Mutating a nanobody against a DsrE/DsrF-like family protein

The target is a DsrE/DsrF-like family protein from Euzebya, possibly a single domain of it: MIASAALVLNAGSANEQTITALGLVERLVERGVTVRVFAHDEAAVLSAGTHPVARAVEGLIRKGVLGGPLQWIVETDASVALGVDGRQATGVIEGDHAELWGVVRDADLVLSVGVGS

The starting nanobody, numbered sequentially along its chain: QVQLVESGGGLVQAGGSLRLSCAASGRPVSSYDVGWFRQAQGKEREFVATIESYDGSTYYTNSVKGRFTISRDDATNTVYLQMNSLKPEDTAIYYCAAQELPSGYYNSTSNGKIYWGQGTQVTVSS

In silico complex, binder last:
């Protein structure tokens, strides 16, 4: 069984891919899988209070307390560049690219979801 | 899969420059996020710099920003770390690493695998 998963997100749109990624996070957390999300580039907006999906992200973080650990990590430089560093949902963790390499290193399963070409 | 060999390390005086090379074989280096890490004696390995496969974006740890530059040459399948204004605190074994975070539309890998080189020593004398 998979004990841990990493999701690496780089897109900030509330599109089908983002909604699918959030649903997968939810199902993994409900099954007791340790989940670490690393949101960089445009994805830094997903957890900011004005974004359409930000309430869903906050809900997932709360669910992680009850069902299994969820860490939602936003890359600090991206958050600052997009002007959302002061608007991140409660429970969001700030990190850098060193954290991304650690998140990948420690995961049983790694998924990348983002804007493709 | 991919094999990585670092070179270019050596002894240099503080304020000097050095360029490290990470030669990749087996697969195109452009298929990976590639990073440089370093480990000083008695310390944990720490992140230095990375170049992303997806768009070539570069990121650096704060202590090297403005002094170090990571780059990629697809024609020679090599990633470089240009290190300028070197300080004694930069003394370490430098490792090249590659991780497969596939670029493009909705991708996954099944076991967060990171490929490491053997390391090259950089010593900065005061």
């Amino acid at each position: 069984m998979i004990a841990s998963a990493a999701l690496v997100l780089n897109a900030g749109s509330a599109n089908e891919q983002t909604i699918t990624a959030l649903g997968l996070v939810e199902r993994l957390v409900e099954r007791g899988v340790t989940v670490r999300v690393f949101a960089h580039d445009e994805a830094a907006v997903l957890s900011a209070g004005t974004h359409p999906v930000a309430r869903a992200v906050e809900g997932l973080i709360r669910k992680g307390v009850l069902g299994g650990p969820l860490q939602w990590i936003v890359e600090t430089d991206a958050s600052v560049a997009l002007g959302v560093d002061g608007r991140q949902a409660t429970g969001v963790i700030e990190g850098d690219h060193a954290e991304l390499w650690g998140v990948v290193r420690d995961a049983d399963l790694v998924l990348s979801v983002g804007v493709g070409s | 899969q991919v094999q990585l060999v670092e070179s270019g390390g050596g002894l240099v005086q503080a304020g000097g420059s050095l360029r490290l090379s990470c030669a990749a074989s087996g697969r195109p280096v452009s298929s990976y996020d590639v990073g440089w890490f370093r480990q000083a004696q008695g310390k944990e390995r720490e992140f230095v710099a990375t170049i992303e496969s997806y768009d070539g974006s570069t990121y650096y740890t704060n202590s090297v920003k403005g002094r170090f530059t990571i780059s990629r040459d697809d024609a020679t399948n090599t990633v470089y770390l240009q290190m300028n204004s070197l300080k004694p605190e930069d003394t370490a074994i430098y490792y090249c690493a590659a991780q497969e975070l596939p670029s493009g539309y909705y991708n996954s890998t099944s076991n967060g695998k990171i490929y490491w080189g053997q390391g090259t020593q950089v010593t900065v004398s005061s």

All structures and binding effects described here are computed predictions, and none has been measured.

Design 1. The binder receives glutamate in place of Ala97 and valine in place of Leu101, both in CDR3. Ala97 rests against the target's Trp101, and Leu101 against its Val104. If the binder takes on these mutations, its engagement with the target will likely be impaired. The model finds no reliable way to seat this variant. Burying a charge against tryptophan is a plausible cause, though the shorter valine may contribute. The starting sequence remains the parent, the best design so far and the base for the next.

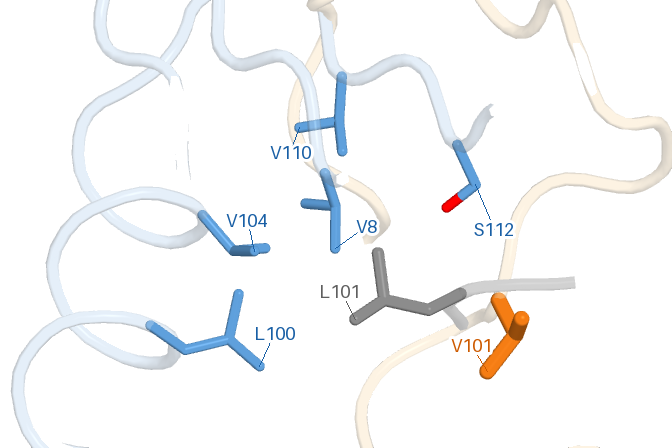
Valine in place of Leu101, laid onto the parent's pose near target Val8, Leu100, Val104, Val110 and Ser112, with the old side chain gray, the new one orange and target residues blue. Only one of the repeated predictions is pictured each time, with dashes for its possible hydrogen bonds; the text goes by what most predictions agree on, which may be fewer bonds.

Design 2. Arginine goes in place of Ser57 in CDR2, and tyrosine in place of Asn107 in CDR3. Ser57 has no consistent partner, while Asn107 makes a backbone hydrogen bond with target Ser112. If this pair is introduced, binding is predicted to improve. Arg57 forms a salt bridge with target Asp41, and Tyr107 lies against target Val110. The binder's Gly104 takes over the bond to Ser112, while its Ser108 and Thr109 lose their contacts. Charge pairing and added nonpolar contact could each explain the gain, and both mutations pass into the new parent.

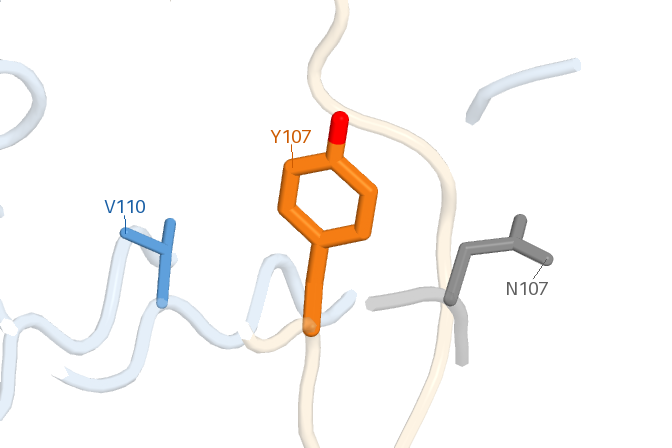
Tyrosine in place of Asn107 beside target Val110, with the old binder laid onto the new pose.

Design 3. This design has aspartate in place of Glu52 in CDR2 and leucine in place of Ile114 in CDR3. Glu52 hydrogen-bonds to the target's His40 and His97, close to the like charge of Asp41. Ile114 leans on the target's Trp101 and Arg105. Engineered into the parent, the mutations loosen predicted binding. Leu114 keeps the same partners, but Asp52 holds none, and the binder shifts, losing its backbone bond from Gly104 to target Ser112. Aspartate may be too short to reach the histidines, although the leucine cannot be cleared. The parent stays.

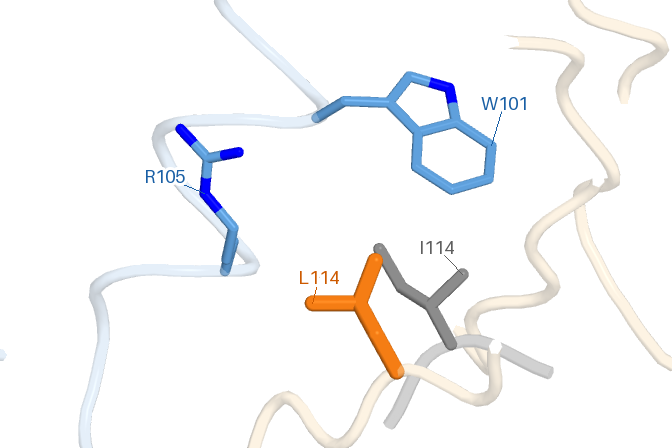
Leucine in place of Ile114, with target Trp101 and Arg105.

Design 4. Alanine is put in place of Gly35 in CDR1, and arginine in place of Ser108 in CDR3. Gly35 only grazes target Trp101, and Ser108 is at the fringe of target Leu109 and Val110. Honestly, this mutant looks like a step backward in the predictions. Ala35 now presses on Trp101, while Arg108 stays marginal. Elsewhere, the binder's Leu101 leaves target Val104, and its Gly104 loses the bond to target Ser112. Even a methyl group may crowd the tryptophan, or the arginine may disturb the loop. Neither mutation is kept.

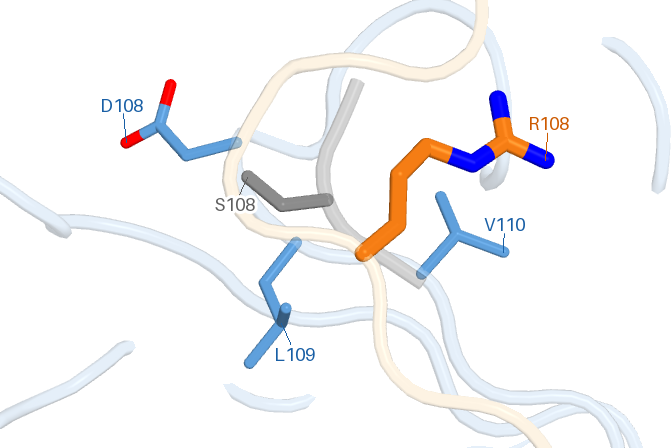
Arginine in place of Ser108, near target Asp108, Leu109 and Val110.

Design 5. The mutations are phenylalanine in place of Tyr54 in CDR2 and serine in place of Ile114. Tyr54 hydrogen-bonds to target Asp41 and touches Val115 and Gly116, while Ile114 covers target Trp101 and Arg105. With these changes, the binder's engagement with the target will likely be impaired. Phe54 sits against target Gly116 and Ser117 but has no hydroxyl to offer Asp41, and Ser114 makes no lasting contact. Either the missing hydrogen bond or the lost nonpolar cover could be responsible. The parent is unchanged.

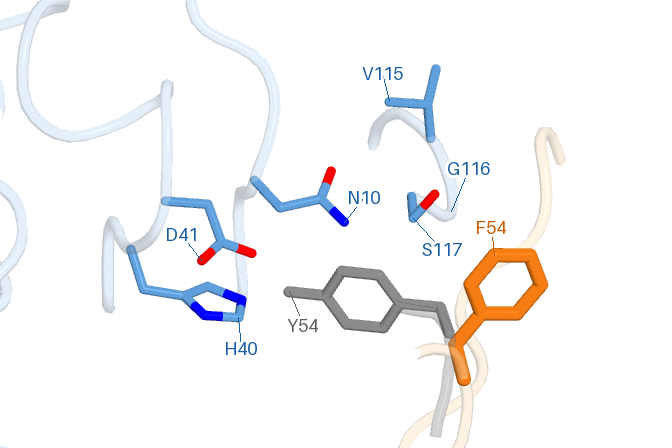
Phenylalanine in place of Tyr54, with target Asn10, His40, Asp41, Val115, Gly116 and Ser117.

Design 6. Threonine comes in place of Asp33 in CDR1, with glutamine in place of Glu52. Asp33 just brushes target Trp101, and Glu52 bonds to target His40 and His97. If these mutations are introduced, binding is expected to weaken sharply. No dependable complex emerges. Both remove a carboxylate near the target's histidines, which suggests that acidic groups are useful here despite the nearby Asp41. The two effects cannot be separated, and both mutations are dropped.

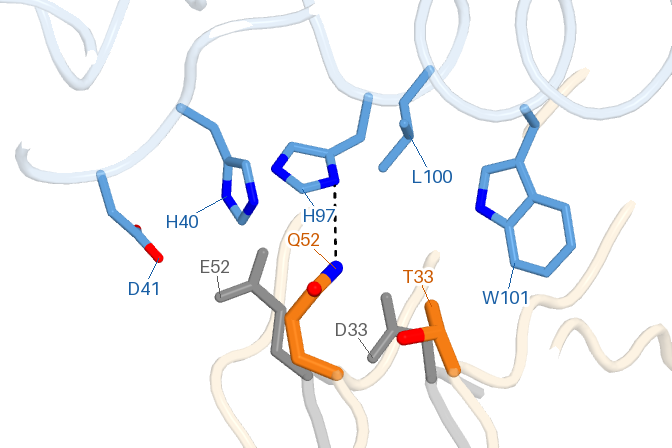
Glutamine in place of Glu52 and threonine in place of Asp33, with target His40, Asp41, His97, Leu100 and Trp101.

Design 7. CDR3 receives leucine in place of Gln99 and tyrosine in place of Ser103. Gln99 lies on the target's helical residues Trp101 and Val104, while Ser103 skims target Ser112 and Gly114 to Gly116. Built into the parent, the pair tightens predicted binding. Leu99 keeps the helix contacts and adds target Leu100. Tyr103 spreads over target Val8, Asn10 and Ser112 to Val115, and hydrogen-bonds to His40. The binder settles differently, with its Asp33 now bonding to target His97. Leucine probably suits the nonpolar helix face and tyrosine probably fills unused space, but their shares are unknown. This becomes the parent.

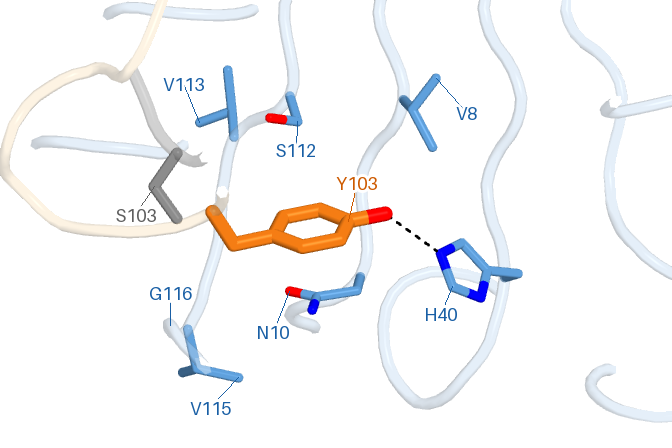
Tyrosine in place of Ser103, among target Val8, Asn10, His40, Ser112, Val113, Val115 and Gly116.

Design 8. CDR1 takes tyrosine in place of Asp33 and valine in place of Gly35. Asp33 bonds to target His97 and touches Trp101, which Gly35 scarcely reaches. Frankly, the modelled mutant looks like a large step backward. It cannot be placed on the target with confidence. Both side chains grow beside Trp101 and the acid facing His97 disappears, so crowding and a lost hydrogen bond are reasonable suspects. Design 7 remains the parent.

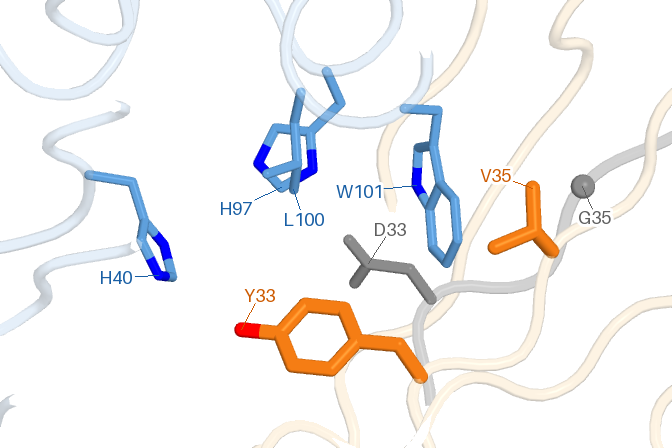
Tyrosine in place of Asp33 and valine in place of Gly35, with target His40, His97, Leu100 and Trp101.

Design 9. The only mutation is glutamate in place of Asp33, the residue that meets target His97 and Trp101. If the binder takes it on, its engagement with the target will likely be enhanced. Glu33 both touches and hydrogen-bonds to each of those residues. The binder's framework residues Phe37 and Phe47 pick up target Arg105 and Trp101 respectively, and its Tyr59 bonds to target Glu75. An extra methylene seems to give the carboxylate better reach without the bulk of a ring. Glu33 is carried forward.

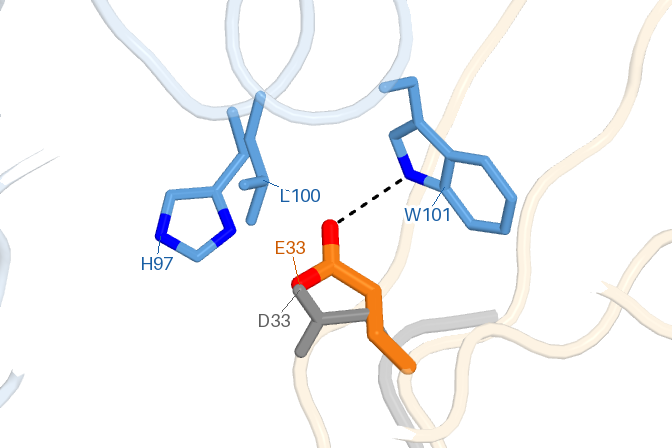
Glutamate in place of Asp33, with target His97, Leu100 and Trp101.

Design 10. Tyrosine is tried in place of Ser110, a CDR3 residue in only glancing contact with target Val110. If it is introduced, predicted binding will stay about the same. Tyr110 makes a backbone hydrogen bond with target Ser112, but its ring finds no steady partner. Such a bond needs no particular side chain, which may be why the added bulk earns nothing. The parent keeps its serine.

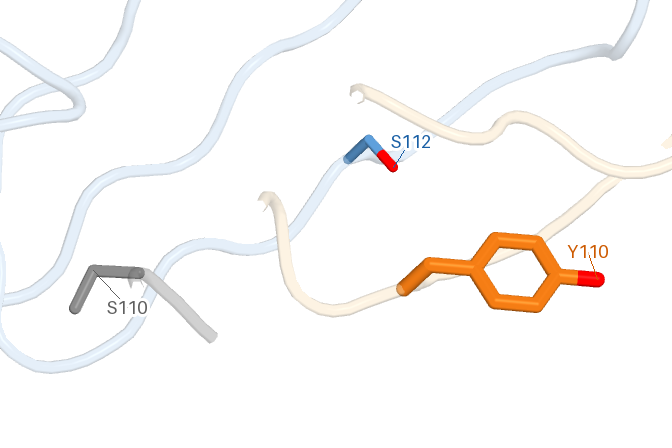
Tyrosine in place of Ser110 beside target Ser112, with the old binder laid onto the new pose.

Design 11. Isoleucine goes in place of Thr109, a CDR3 residue with no regular target contact in the parent. This mutation tightens binding in the model. Ile109 nestles against target Ala21, Leu111 and Val113, where a helix meets a strand. The binder's Arg45 also reaches target Arg105, despite their like charges, while its Tyr103 loses the bond to target His40. Isoleucine keeps threonine's branched shape but is larger and wholly nonpolar, which appears to match this hydrophobic patch. This design is the new parent.

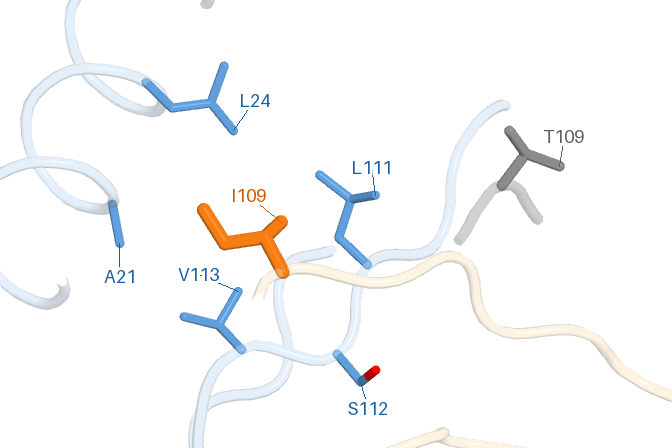
Isoleucine in place of Thr109, with target Ala21, Leu24, Leu111, Ser112 and Val113, and the old binder laid onto the new pose.

Design 12. The binder gets proline in place of Leu101, which by now rests on the target's strand residues Val8 and Ser112. Honestly, the prediction looks like a major setback. Pro101 keeps neither contact, the binder moves, and its Phe37 and Arg45 let go of target Arg105. Proline lacks leucine's reach and restricts the backbone, so it probably both empties this site and reshapes CDR3. Leu101 is retained.

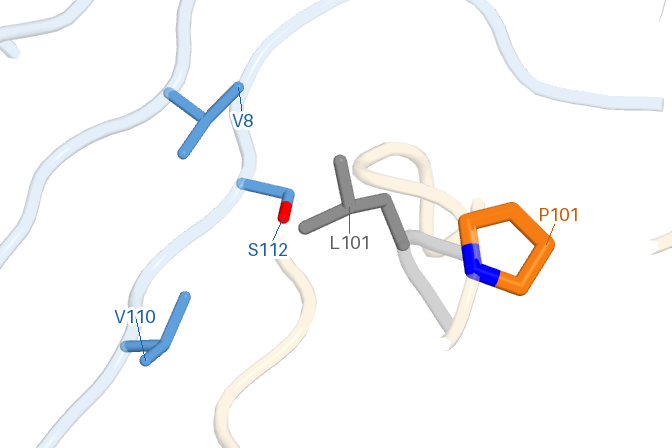
Proline in place of Leu101, with target Val8, Val110 and Ser112.

Design 13. Valine is placed in CDR3 twice, in place of Ala97 and in place of Leu99. Ala97 touches target Trp101, and Leu99 spans target Leu100, Trp101 and Val104. If the binder takes on both, its engagement with the target will likely be severely impaired. The model yields no trustworthy arrangement. Position 97 may have room for little more than a methyl group, consistent with design 1, while valine at 99 may fall short of the helix. The parent stands.

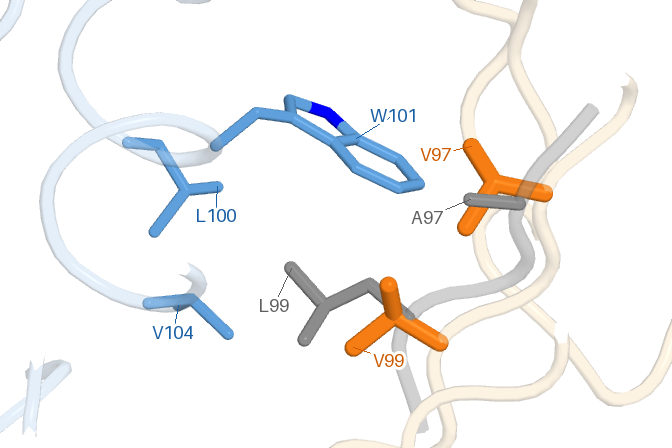
Valine in place of both Leu99 and Ala97, with target Leu100, Trp101 and Val104.

Design 14. Isoleucine in place of Leu99 changes the shape, but not the size, of the side chain facing target Leu100, Trp101 and Val104. If it is introduced, binding is predicted to weaken. Ile99 touches the same residues, yet the binder shifts and its Phe37 and Arg45 lose target Arg105. Branching next to the backbone, which valine shares, seems to fit this spot less well than leucine's more distant fork. Leu99 stays.

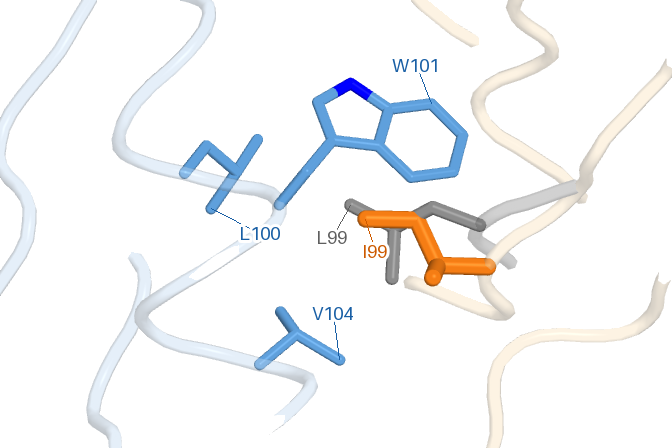
Isoleucine in place of Leu99, with target Leu100, Trp101 and Val104.

Design 15. This design carries proline in place of Glu33 and isoleucine in place of Thr50 in CDR2. Both old residues touch target His97 and Trp101, with Glu33 bonding to the histidine and Thr50 to the tryptophan. Engineered into the parent, the mutations greatly loosen predicted binding. No convincing complex is found. Neither new side chain can hydrogen-bond, and proline may also distort its strand, so either mutation could be the cause. Both are discarded.

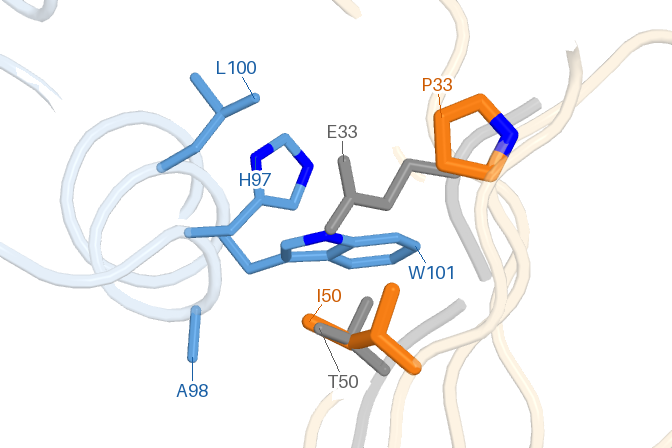
Isoleucine in place of Thr50 and proline in place of Glu33, with target His97, Ala98, Leu100 and Trp101.

Design 16. Lysine comes in place of Arg57, and alanine in place of Ser108. In the parent, Arg57 forms salt bridges with target Glu75 and Asp77, and Ser108 pairs its backbone with target Gly114. Plainly put, the modelled mutant looks like a big step backward. Lys57 finds no stable partner, Ala108 loses the backbone bond, and the binder's Phe37 and Arg45 again release target Arg105. Arginine's broad guanidinium group may span the acids in a way lysine cannot, though the alanine could matter as much. Neither is kept.

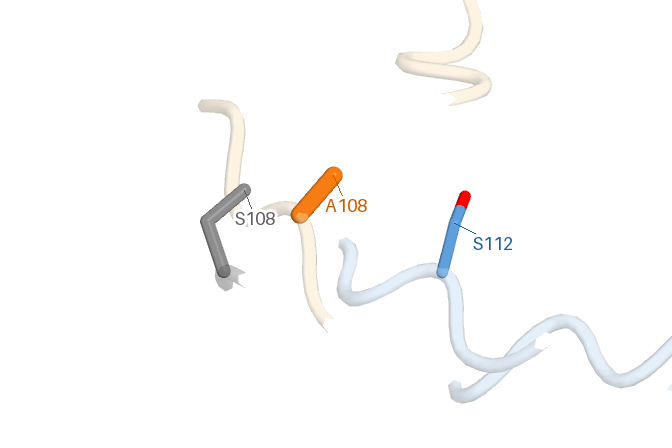
Alanine in place of Ser108 near target Ser112, with the old binder laid onto the new pose.

The best overall is design 11, which carries Glu33, Arg57, Leu99, Tyr103, Tyr107 and Ile109. It has a confidently modelled interface and is predicted to bind far better than the starting nanobody.

Its sequence: QVQLVESGGGLVQAGGSLRLSCAASGRPVSSYEVGWFRQAQGKEREFVATIESYDGRTYYTNSVKGRFTISRDDATNTVYLQMNSLKPEDTAIYYCAALELPYGYYYSISNGKIYWGQGTQVTVSS

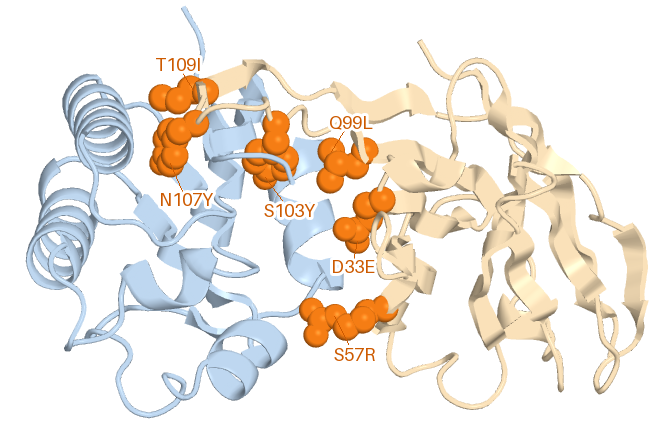
The whole final complex, with the target pale blue, the binder pale orange and side chains that differ from the start as orange spheres.

Against this target, the predictions favor a close fit around the helix bearing His97, Trp101, Val104 and Arg105. The binder covers it with aromatic framework residues Phe37 and Phe47, a small Ala97, and nonpolar Leu99 and Ile114, while Glu33 and Thr50 supply hydrogen bonds. Nearby, the target's acidic Glu75 and Asp77 are met by the binder's Arg57 and Tyr59.

The predictions also favor a CDR3 that pairs its backbone with the target's Val110 to Gly116 stretch and covers the adjoining surface with large side chains. These are Leu101 and Tyr103 near target Val8, Tyr107 near target Gln17 and Thr18, and Ile109 against target Ala21, Leu111 and Val113. Glu33 and Ile109 have the clearest support, since each helps alone, whereas the other gains come in pairs.

The changes to avoid, by these predictions, are proline at binder position 101 and branching next to the backbone at 99. Paired mutations also caution against enlarging Gly35 or Ala97, removing the acid at 33, or replacing Glu52, Arg57, Ser108 or Ile114, even with close chemical relatives.